# Replacing residues in a nanobody against a ParB/Sulfiredoxin domain-containing protein

The target is a ParB/Sulfiredoxin domain-containing protein from a Rhodospirillaceae bacterium.

Target sequence: MSIKILRRPIKELIAECGLFHYPLWLTTDRPMISSDIHWALKTNFYLAPNDTRDPNLYMSAQSHAARVAWLIKFVDLAKVTITITDKKIVDGNHRMAACIYSEMEHINCVHLGSV

Starting nanobody, numbered sequentially along its chain: QVQLVESGGGLVQAGDSLRLSCAASGRTSGIRTMAWFRQAPGKEREFVAAIRLKLELTYYADSVRGRFTISKDNAKNTVNLRMNSLKSEDTAIYYCAASEIPLGYEYYDNLEYAYWGQGTQVTVSS

Structure prediction before any mutation:
């Protein structure tokens, strides 16, 4: 099976993956909202992917928003890639959230499996 | 500043359709979400529908889903609410609202909207 990167409309992926807003992280205290991301950006509260403070911070919506804000600020969102299987994002939830907040029209996707 | 002006309200009979429009003017380039709220006599203002302007992602209150459609008209810098199958329970003052945040799960919260129109009356008689 060859791996193919497809550039897909974000509106289609939101519907396909059942995302009415942002991905939900099972360990978060509440769903992340856009205002969390807005304030992280405004206050420069960023959480880089390899930040050593990180493991316990993923338990809060604010920590997820800080990671999303980092992606919005420092990463070229036109070049990020997410991985999808069975209409579920299995890698790249923060990247997808960054693209949704930034209102990107498309995102690069790798589709794994045909199950 | 941003000014929002609603139009299209009126008196109709149950089962009728009506189209509300909200014209945005002023410094509108930063507006990311627009919404309709309504307030019936003696009740609190309640969410009706919202649209994220760039991607045109739409959201609806359960009480109007399937009957109302929110949309934008890029040529006229307006957001419209088409209301079908109107019921007496839809009688209210309808307000247009706007936010500079591309709202997600919090789209229903009136506190997330910084700009408001003066409202337009919709009356549905049985």
């Amino acid at each position: 099976m060859s791996i193919k990167i497809l550039r897909r409309p974000i509106k289609e992926l939101i519907a396909e993956c059942g995302l009415f807003h942002y991905p939900l992280w099972l360990t978060t205290d509440r769903p992340m909202i856009s205002s969390d991301i807005h304030w992280a950006l405004k206050t420069n509260f960023y959480l880089a992917p390899n930040d050593t403070r990180d493991p316990n911070l993923y338990m809060s919506a604010q920590s997820h928003a800080a990671r999303v804000a980092w992606l919005i600020k420092f990463v070229d969102l036109a070049k990020v890639t997410i991985t999808i299987t069975d209409k579920k994002i299995v890698d790249g939830n923060h990247r997808m959230a960054a693209c949704i907040y930034s209102e990107m029209e498309h995102i690069n996707c790798v589709h794994l499996g045909s199950v | 500043q941003v000014q929002l002006v609603e139009s299209g309200g009126g008196l109709v009979q149950a089962g009728d359709s009506l189209r509300l429009s909200c014209a945005a003017s002023g410094r509108t380039s930063g507006i990311r979400t627009m919404a309709w709220f309504r307030q019936a006599p003696g009740k609190e203002r309640e969410f009706v529908a919202a649209i994220r302007l760039k991607l045109e992602l739409t959201y609806y209150a359960d009480s109007v889903r399937g009957r109302f459609t929110i949309s934008k008209d890029n040529a006229k810098n307006t957001v419209n609410l088409r209301m079908n199958s109107l019921k007496s329970e839809d009688t209210a003052i309808y307000y247009c609202a706007a936010s500079e945040i591309p709202l997600g799960y919090e789209y229903y919260d009136n506190l997330e909207y910084a700009y408001w129109g003066q409202g337009t009356q919709v009356t549905v008689s049985s």

All structures and effects on binding described here come from computed predictions, with none measured in a laboratory.

## Design 1: L53G and E106G

Problem: With L53G and E106G in the starting binder, is predicted binding tightened or loosened?

Solution: Greatly loosened, by the look of the prediction, so the start remains the incumbent. Binder L53 in CDR2 only grazes target E103, whereas E106 in CDR3 rests against target I33 and S34 and hydrogen-bonds to S34 and S35. The new design cannot be placed reliably on the target. Losing the glutamate's bonds is a plausible cause, though glycine may also slacken either loop.

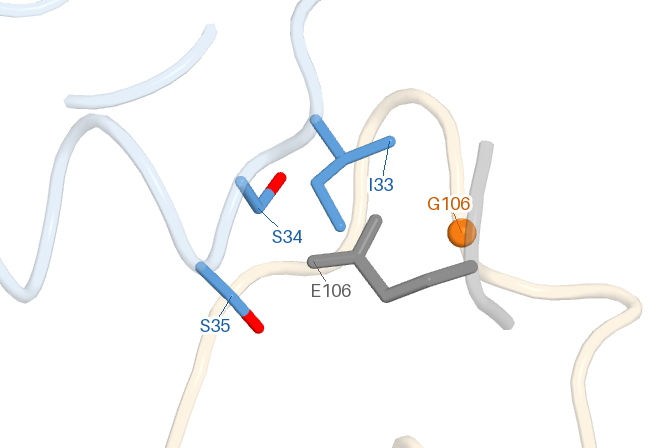
E106G beside target I33, S34 and S35, with the old side chain gray, the new residue orange and the target's residues blue. In every panel, a dashed line is a polar contact in that particular model; the text counts only contacts that most of the models share.

## Design 2: Y105F and Y107W

Problem: Are Y105F and Y107W likely to hurt the interaction with the target?

Solution: No, they are predicted to help, and this design becomes the incumbent. Binder Y105 lies against target H21, Y22, L24 and P31 and hydrogen-bonds to the Y22 backbone. Lacking the hydroxyl, F105 settles among target L19, F20, H21, Y22 and I100, a largely hydrophobic patch that plausibly suits a plain aromatic ring.

Binder Y107 touches target H21, while W107 finds no lasting partner. Elsewhere, binder R52 and E106 gain hydrogen bonds, and L57 and Y59 lose packing. The contacts point to F105, but the two replacements share the result.

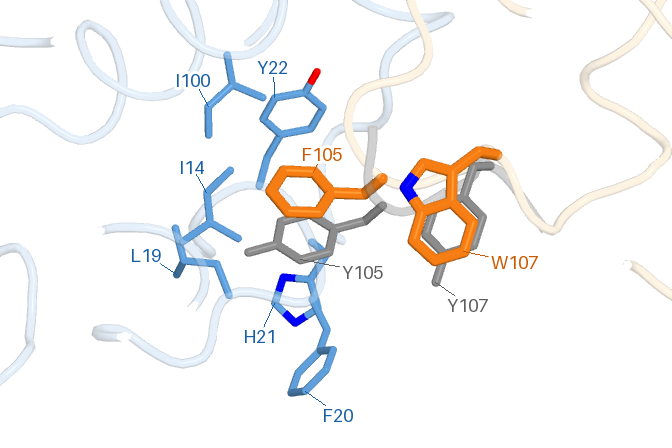
Y105F and Y107W, with the old binder laid onto the new pose, near target I14, L19, F20, H21, Y22 and I100.

## Design 3: L57Q and E106T

Problem: Do L57Q and E106T favour or disfavour binding to the target?

Solution: They strongly disfavour predicted binding, and the incumbent stays. Binder L57 brushes target K11, while Q57 makes no consistent contact. T106 retains hydrogen bonds to target S34 but leans on Y22 and I33, where E106 meets I33 and S34. Meanwhile, binder R52 loses its bonds to the backbone of target I100 and Y101, and binder K54 leaves target E103. Either replacement may shift how CDR2 sits.

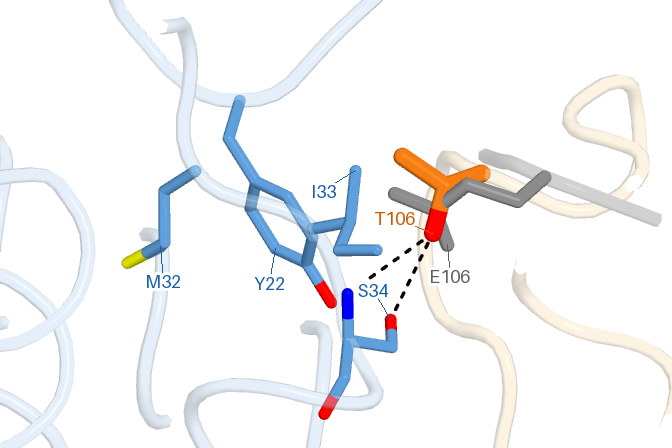
E106T beside target Y22, M32, I33 and S34.

## Design 4: R52K and L57F

Problem: With R52K and L57F, is binding expected to tighten or loosen?

Solution: It is expected to tighten, and both replacements join the incumbent. Binder R52 forms a salt bridge with target E103 and hydrogen-bonds to the backbone of I100 and Y101, whereas K52 simply rests against E103. F57 turns leucine's glancing contact with target K11 into proper packing, perhaps because a broad ring suits the hydrocarbon stretch of a lysine. The contacts do not explain why giving up the arginine's bonds is tolerated.

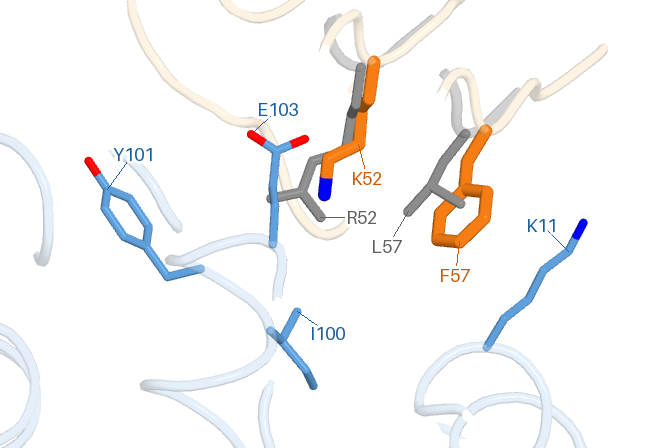
R52K and L57F with target K11, I100, Y101 and E103.

## Design 5: L55W and F105L

Problem: Could L55W and F105L hurt the interaction?

Solution: Yes, they are predicted to hurt it badly, and neither is kept. Binder W55 preserves leucine's contact with target E105 and adds a hydrogen bond to the E103 backbone. Binder L105 stays in the hydrophobic patch, exchanging target F20 for I14. Little is visibly lost, so the cause is uncertain: leucine may fill the patch less well than a flat ring, or tryptophan may be too bulky.

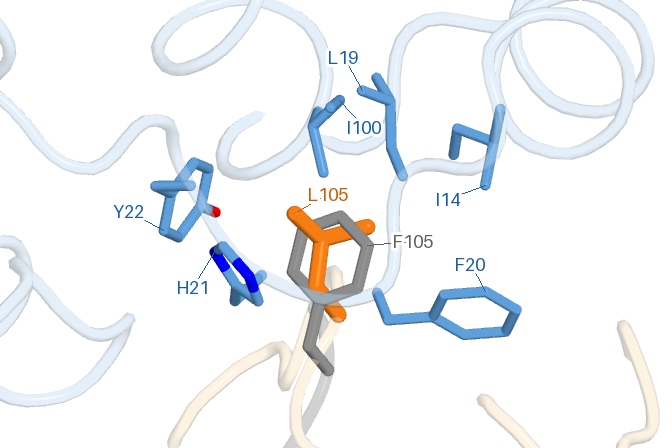
F105L among target I14, L19, F20, H21, Y22 and I100.

## Design 6: K52E and I101P

Problem: Is binding favoured or disfavoured by K52E and I101P?

Solution: It is heavily disfavoured in the prediction, leaving the incumbent in place. Binder K52 lies against target E103, and binder I101 against target S34, S35 and H38. No trustworthy arrangement of the new complex emerges. A glutamate might repel E103, while proline shortens the side chain and could distort CDR3.

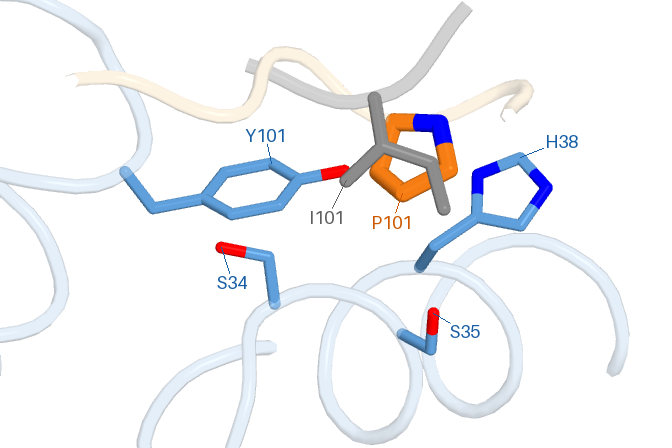
I101P beside target S34, S35, H38 and Y101.

## Design 7: F57L and L103P

Problem: With F57L and L103P, does the modelled binding tighten or loosen?

Solution: Modelled binding loosens sharply, so the incumbent holds. Returning binder position 57 to leucine reduces its packing with target K11 to a light touch, and binder K52 loses target E103. Binder position 103 only skims target S34 with either side chain. The result fits a preference for F57, but proline's restriction of the CDR3 backbone could also be responsible.

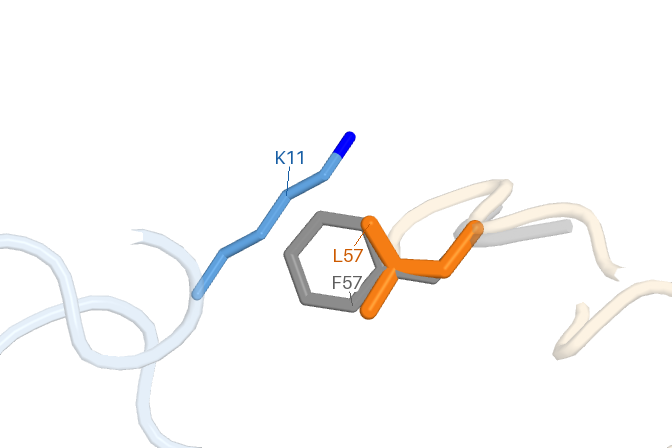
F57L beside target K11.

## Design 8: I101S and P102G

Problem: Are I101S and P102G likely to harm the interaction?

Solution: Yes, harm is predicted, and the incumbent is unchanged. Binder I101 spans target S34, S35 and H38, but the smaller S101 reaches only H38. Binder P102 sits against target Y101 and E103, which G102 scarcely meets. New hydrogen bonds from binder R32 and G104 apparently fail to make up for lost nonpolar surface and a more flexible loop.

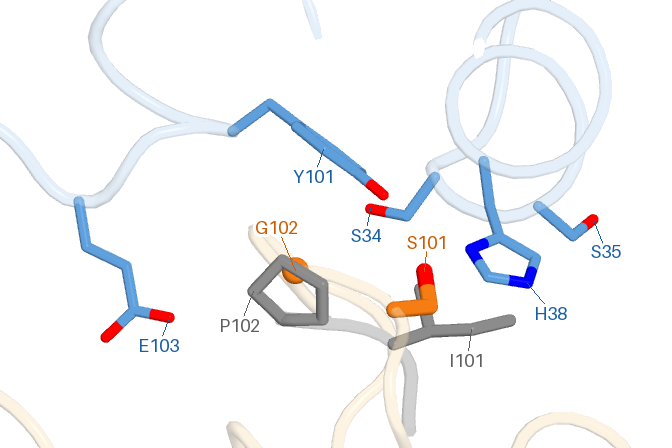
I101S and P102G with target S34, S35, H38, Y101 and E103.

## Design 9: P102S and F105Y

Problem: Does the pairing of P102S and F105Y favour or disfavour binding?

Solution: It disfavours computed binding and is set aside. Serine at binder position 102 gives up proline's contact with target Y101 but hydrogen-bonds to S34 and E103. Binder Y105 bonds to the backbone of target H21 and Y22 and reaches L24, while losing L19 and I100. These polar contacts may be worth less than the packing they replace, since polar groups must shed water to make them.

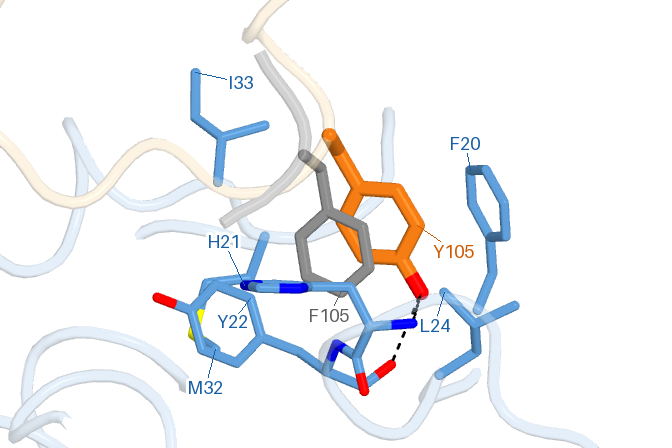
F105Y, with the old binder laid onto the new pose, near target F20, H21, Y22, L24, M32 and I33.

## Design 10: P102Y and E112P

Problem: With P102Y and E112P, is the predicted hold on the target tighter or looser?

Solution: Much looser, going by the prediction, and the incumbent stands. Binder Y102 meets target Y101 and E103, just as proline does. P112 loses the faint contacts of binder E112 with target I33 and S35, and binder K52 comes away from target E103. These modest changes hardly explain so large a drop. Removing one proline and adding another may alter the loop's preferred shape.

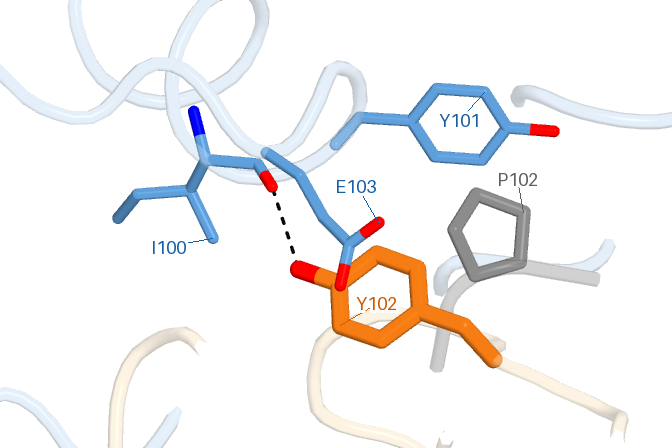
P102Y beside target I100, Y101 and E103.

## Design 11: K52Y and P102L

Problem: Would you expect K52Y and P102L to hurt the interaction?

Solution: Yes, the predicted damage is severe, so both are dropped. In the incumbent, binder K52 and P102 both touch target E103, and P102 also meets target Y101. The new design has no dependable placement from which to read contacts. Two bulkier side chains may crowd this shared spot, or the loop may need proline's stiffness.

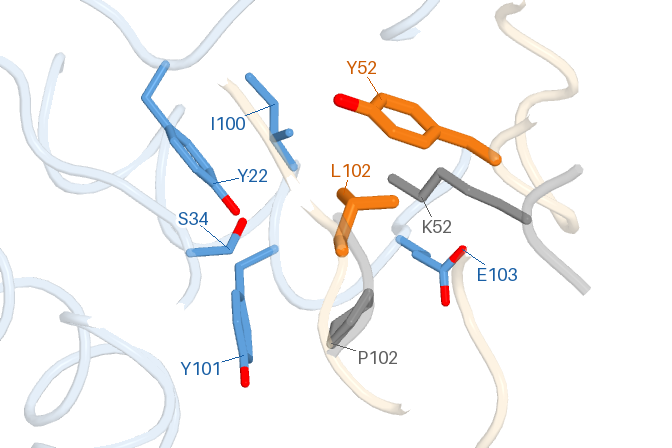
P102L and K52Y with target Y22, S34, I100, Y101 and E103.

## Design 12: F105Y and E106K

Problem: Do F105Y and E106K work for or against binding?

Solution: They work strongly against predicted binding, and the incumbent remains. Binder E106 lies along target I33 and S34 and hydrogen-bonds to S34, whereas K106 holds no stable contact. Binder Y105 retains only target F20 from the hydrophobic patch and adds I33, while binder G104 loses its backbone bond to target S34. Lysine's charged tip cannot accept hydrogen bonds as a carboxylate does, which probably contributes.

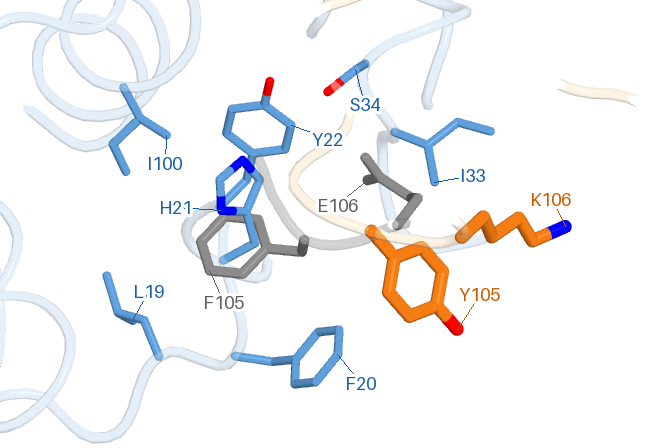
F105Y and E106K with target L19, F20, H21, Y22, I33, S34 and I100.

## Design 13: K54N and I101T

Problem: With K54N and I101T, is computed binding tightened or loosened?

Solution: Loosened considerably, as computed, so neither replacement carries forward. Binder K54 hydrogen-bonds to the backbone of target S102 and lies against the acidic E103, while the shorter, neutral N54 merely grazes E103. Binder T101 keeps target S34 but loses S35 and H38. Threonine branches like isoleucine but is smaller and more polar, so both positions may lack the necessary reach.

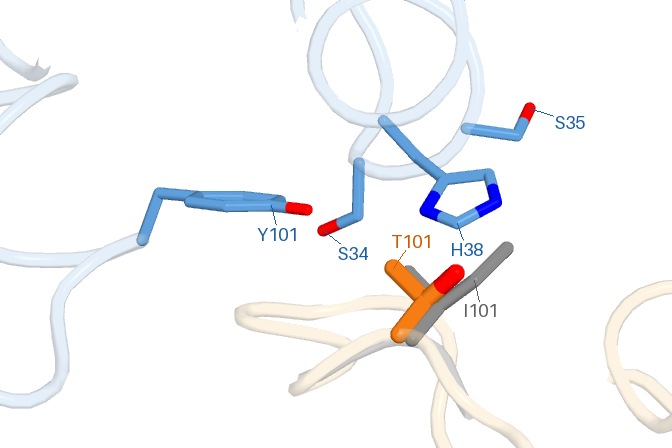
I101T beside target S34, S35, H38 and Y101.

## Design 14: K54A and I101L

Problem: Is the interaction likely to suffer from K54A and I101L?

Solution: Yes, it is predicted to suffer greatly, and the incumbent is retained. Binder A54 loses lysine's bond to target S102 and most of its contact with E103. Binder L101 keeps target S35 and H38 but misses S34, suggesting that shape matters even between isomers. Designs 13 and 14 each alter both positions, so their contributions cannot be separated.

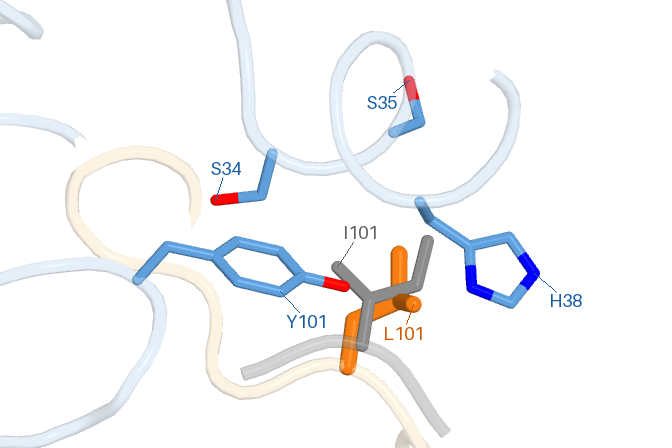
I101L beside target S34, S35, H38 and Y101.

## Design 15: R32K and F105N

Problem: Do R32K and F105N favour or disfavour binding?

Solution: They disfavour modelled binding, and the incumbent stays. Binder R32 in CDR1 forms a salt bridge with target E103, which K32 hardly reaches despite having the same charge. Binder N105 hydrogen-bonds to the backbone of target M32 but keeps only F20 of phenylalanine's partners. A small amide is probably a poor match for that hydrophobic surface, and the missing salt bridge may add to the cost.

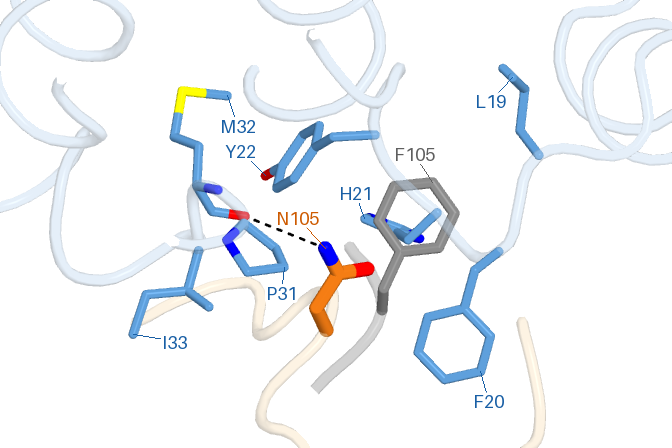
F105N with target L19, F20, H21, Y22, P31, M32 and I33.

## Design 16: L103A and F105Y

Problem: With L103A and F105Y, is binding predicted to tighten or loosen?

Solution: It is predicted to loosen a great deal, so the design is not kept. Binder position 103 stays peripheral, with leucine brushing target S34 and alanine brushing H21 and S34. Binder Y105 bonds to the backbone of target Y22 and touches F20, H21 and I33, while binder G104 and E106 each lose a hydrogen bond to target S34. Tyrosine again misses target L19 and I100, suggesting that its hydroxyl steers the ring away, though L103A may also matter.

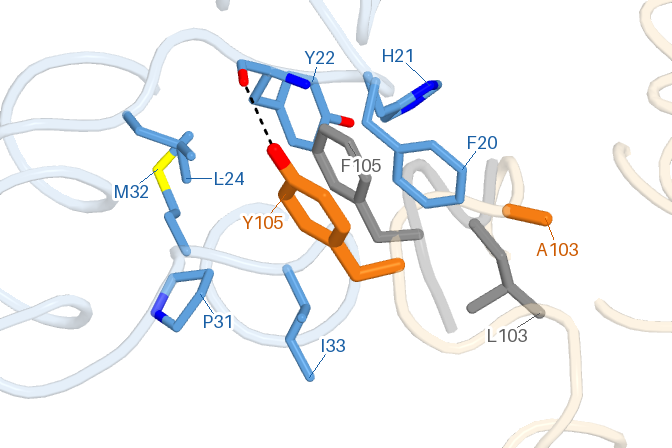
F105Y and L103A, with the old binder laid onto the new pose, near target F20, H21, Y22, L24, P31, M32 and I33.

## What this target wants from a binder

The best overall is design 4, which carries R52K, L57F, Y105F and Y107W. It is predicted to bind better than the start, and its interface is modelled with confidence.

Final sequence: QVQLVESGGGLVQAGDSLRLSCAASGRTSGIRTMAWFRQAPGKEREFVAAIKLKLEFTYYADSVRGRFTISKDNAKNTVNLRMNSLKSEDTAIYYCAASEIPLGFEWYDNLEYAYWGQGTQVTVSS

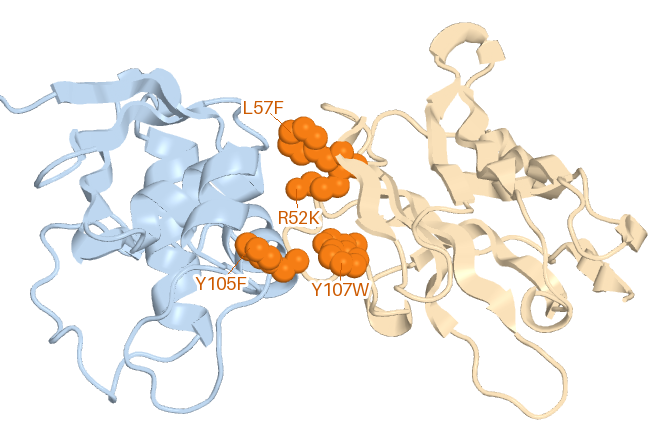
The whole final complex, with the target pale blue, the binder pale orange and the side chains that differ from the start as orange spheres.

Because every design pairs two replacements, preferences at single positions are inferences. In the binder's CDR3, the predictions favour a nonpolar aromatic ring, F105, against target L19 to Y22 and I100. They also favour the branched, hydrophobic I101 against target S34, S35 and H38, and the compact, rigid P102 against target Y101 and E103. The binder's G104 backbone and acidic E106 supply hydrogen bonds to target S34.

In the other binder loops, the predictions favour long, positive side chains (R32, K52 and K54) around target E103, with L55 against target E105 and an aromatic F57 against target K11. Binder W107 is carried along without a clear role in contact.

The predictions argue against polar or smaller side chains at binder position 105, replacing I101, P102 or E106, shortening K54, and placing an acid or a bulky ring at position 52. They also caution against trading hydrophobic packing for extra hydrogen bonds on this surface.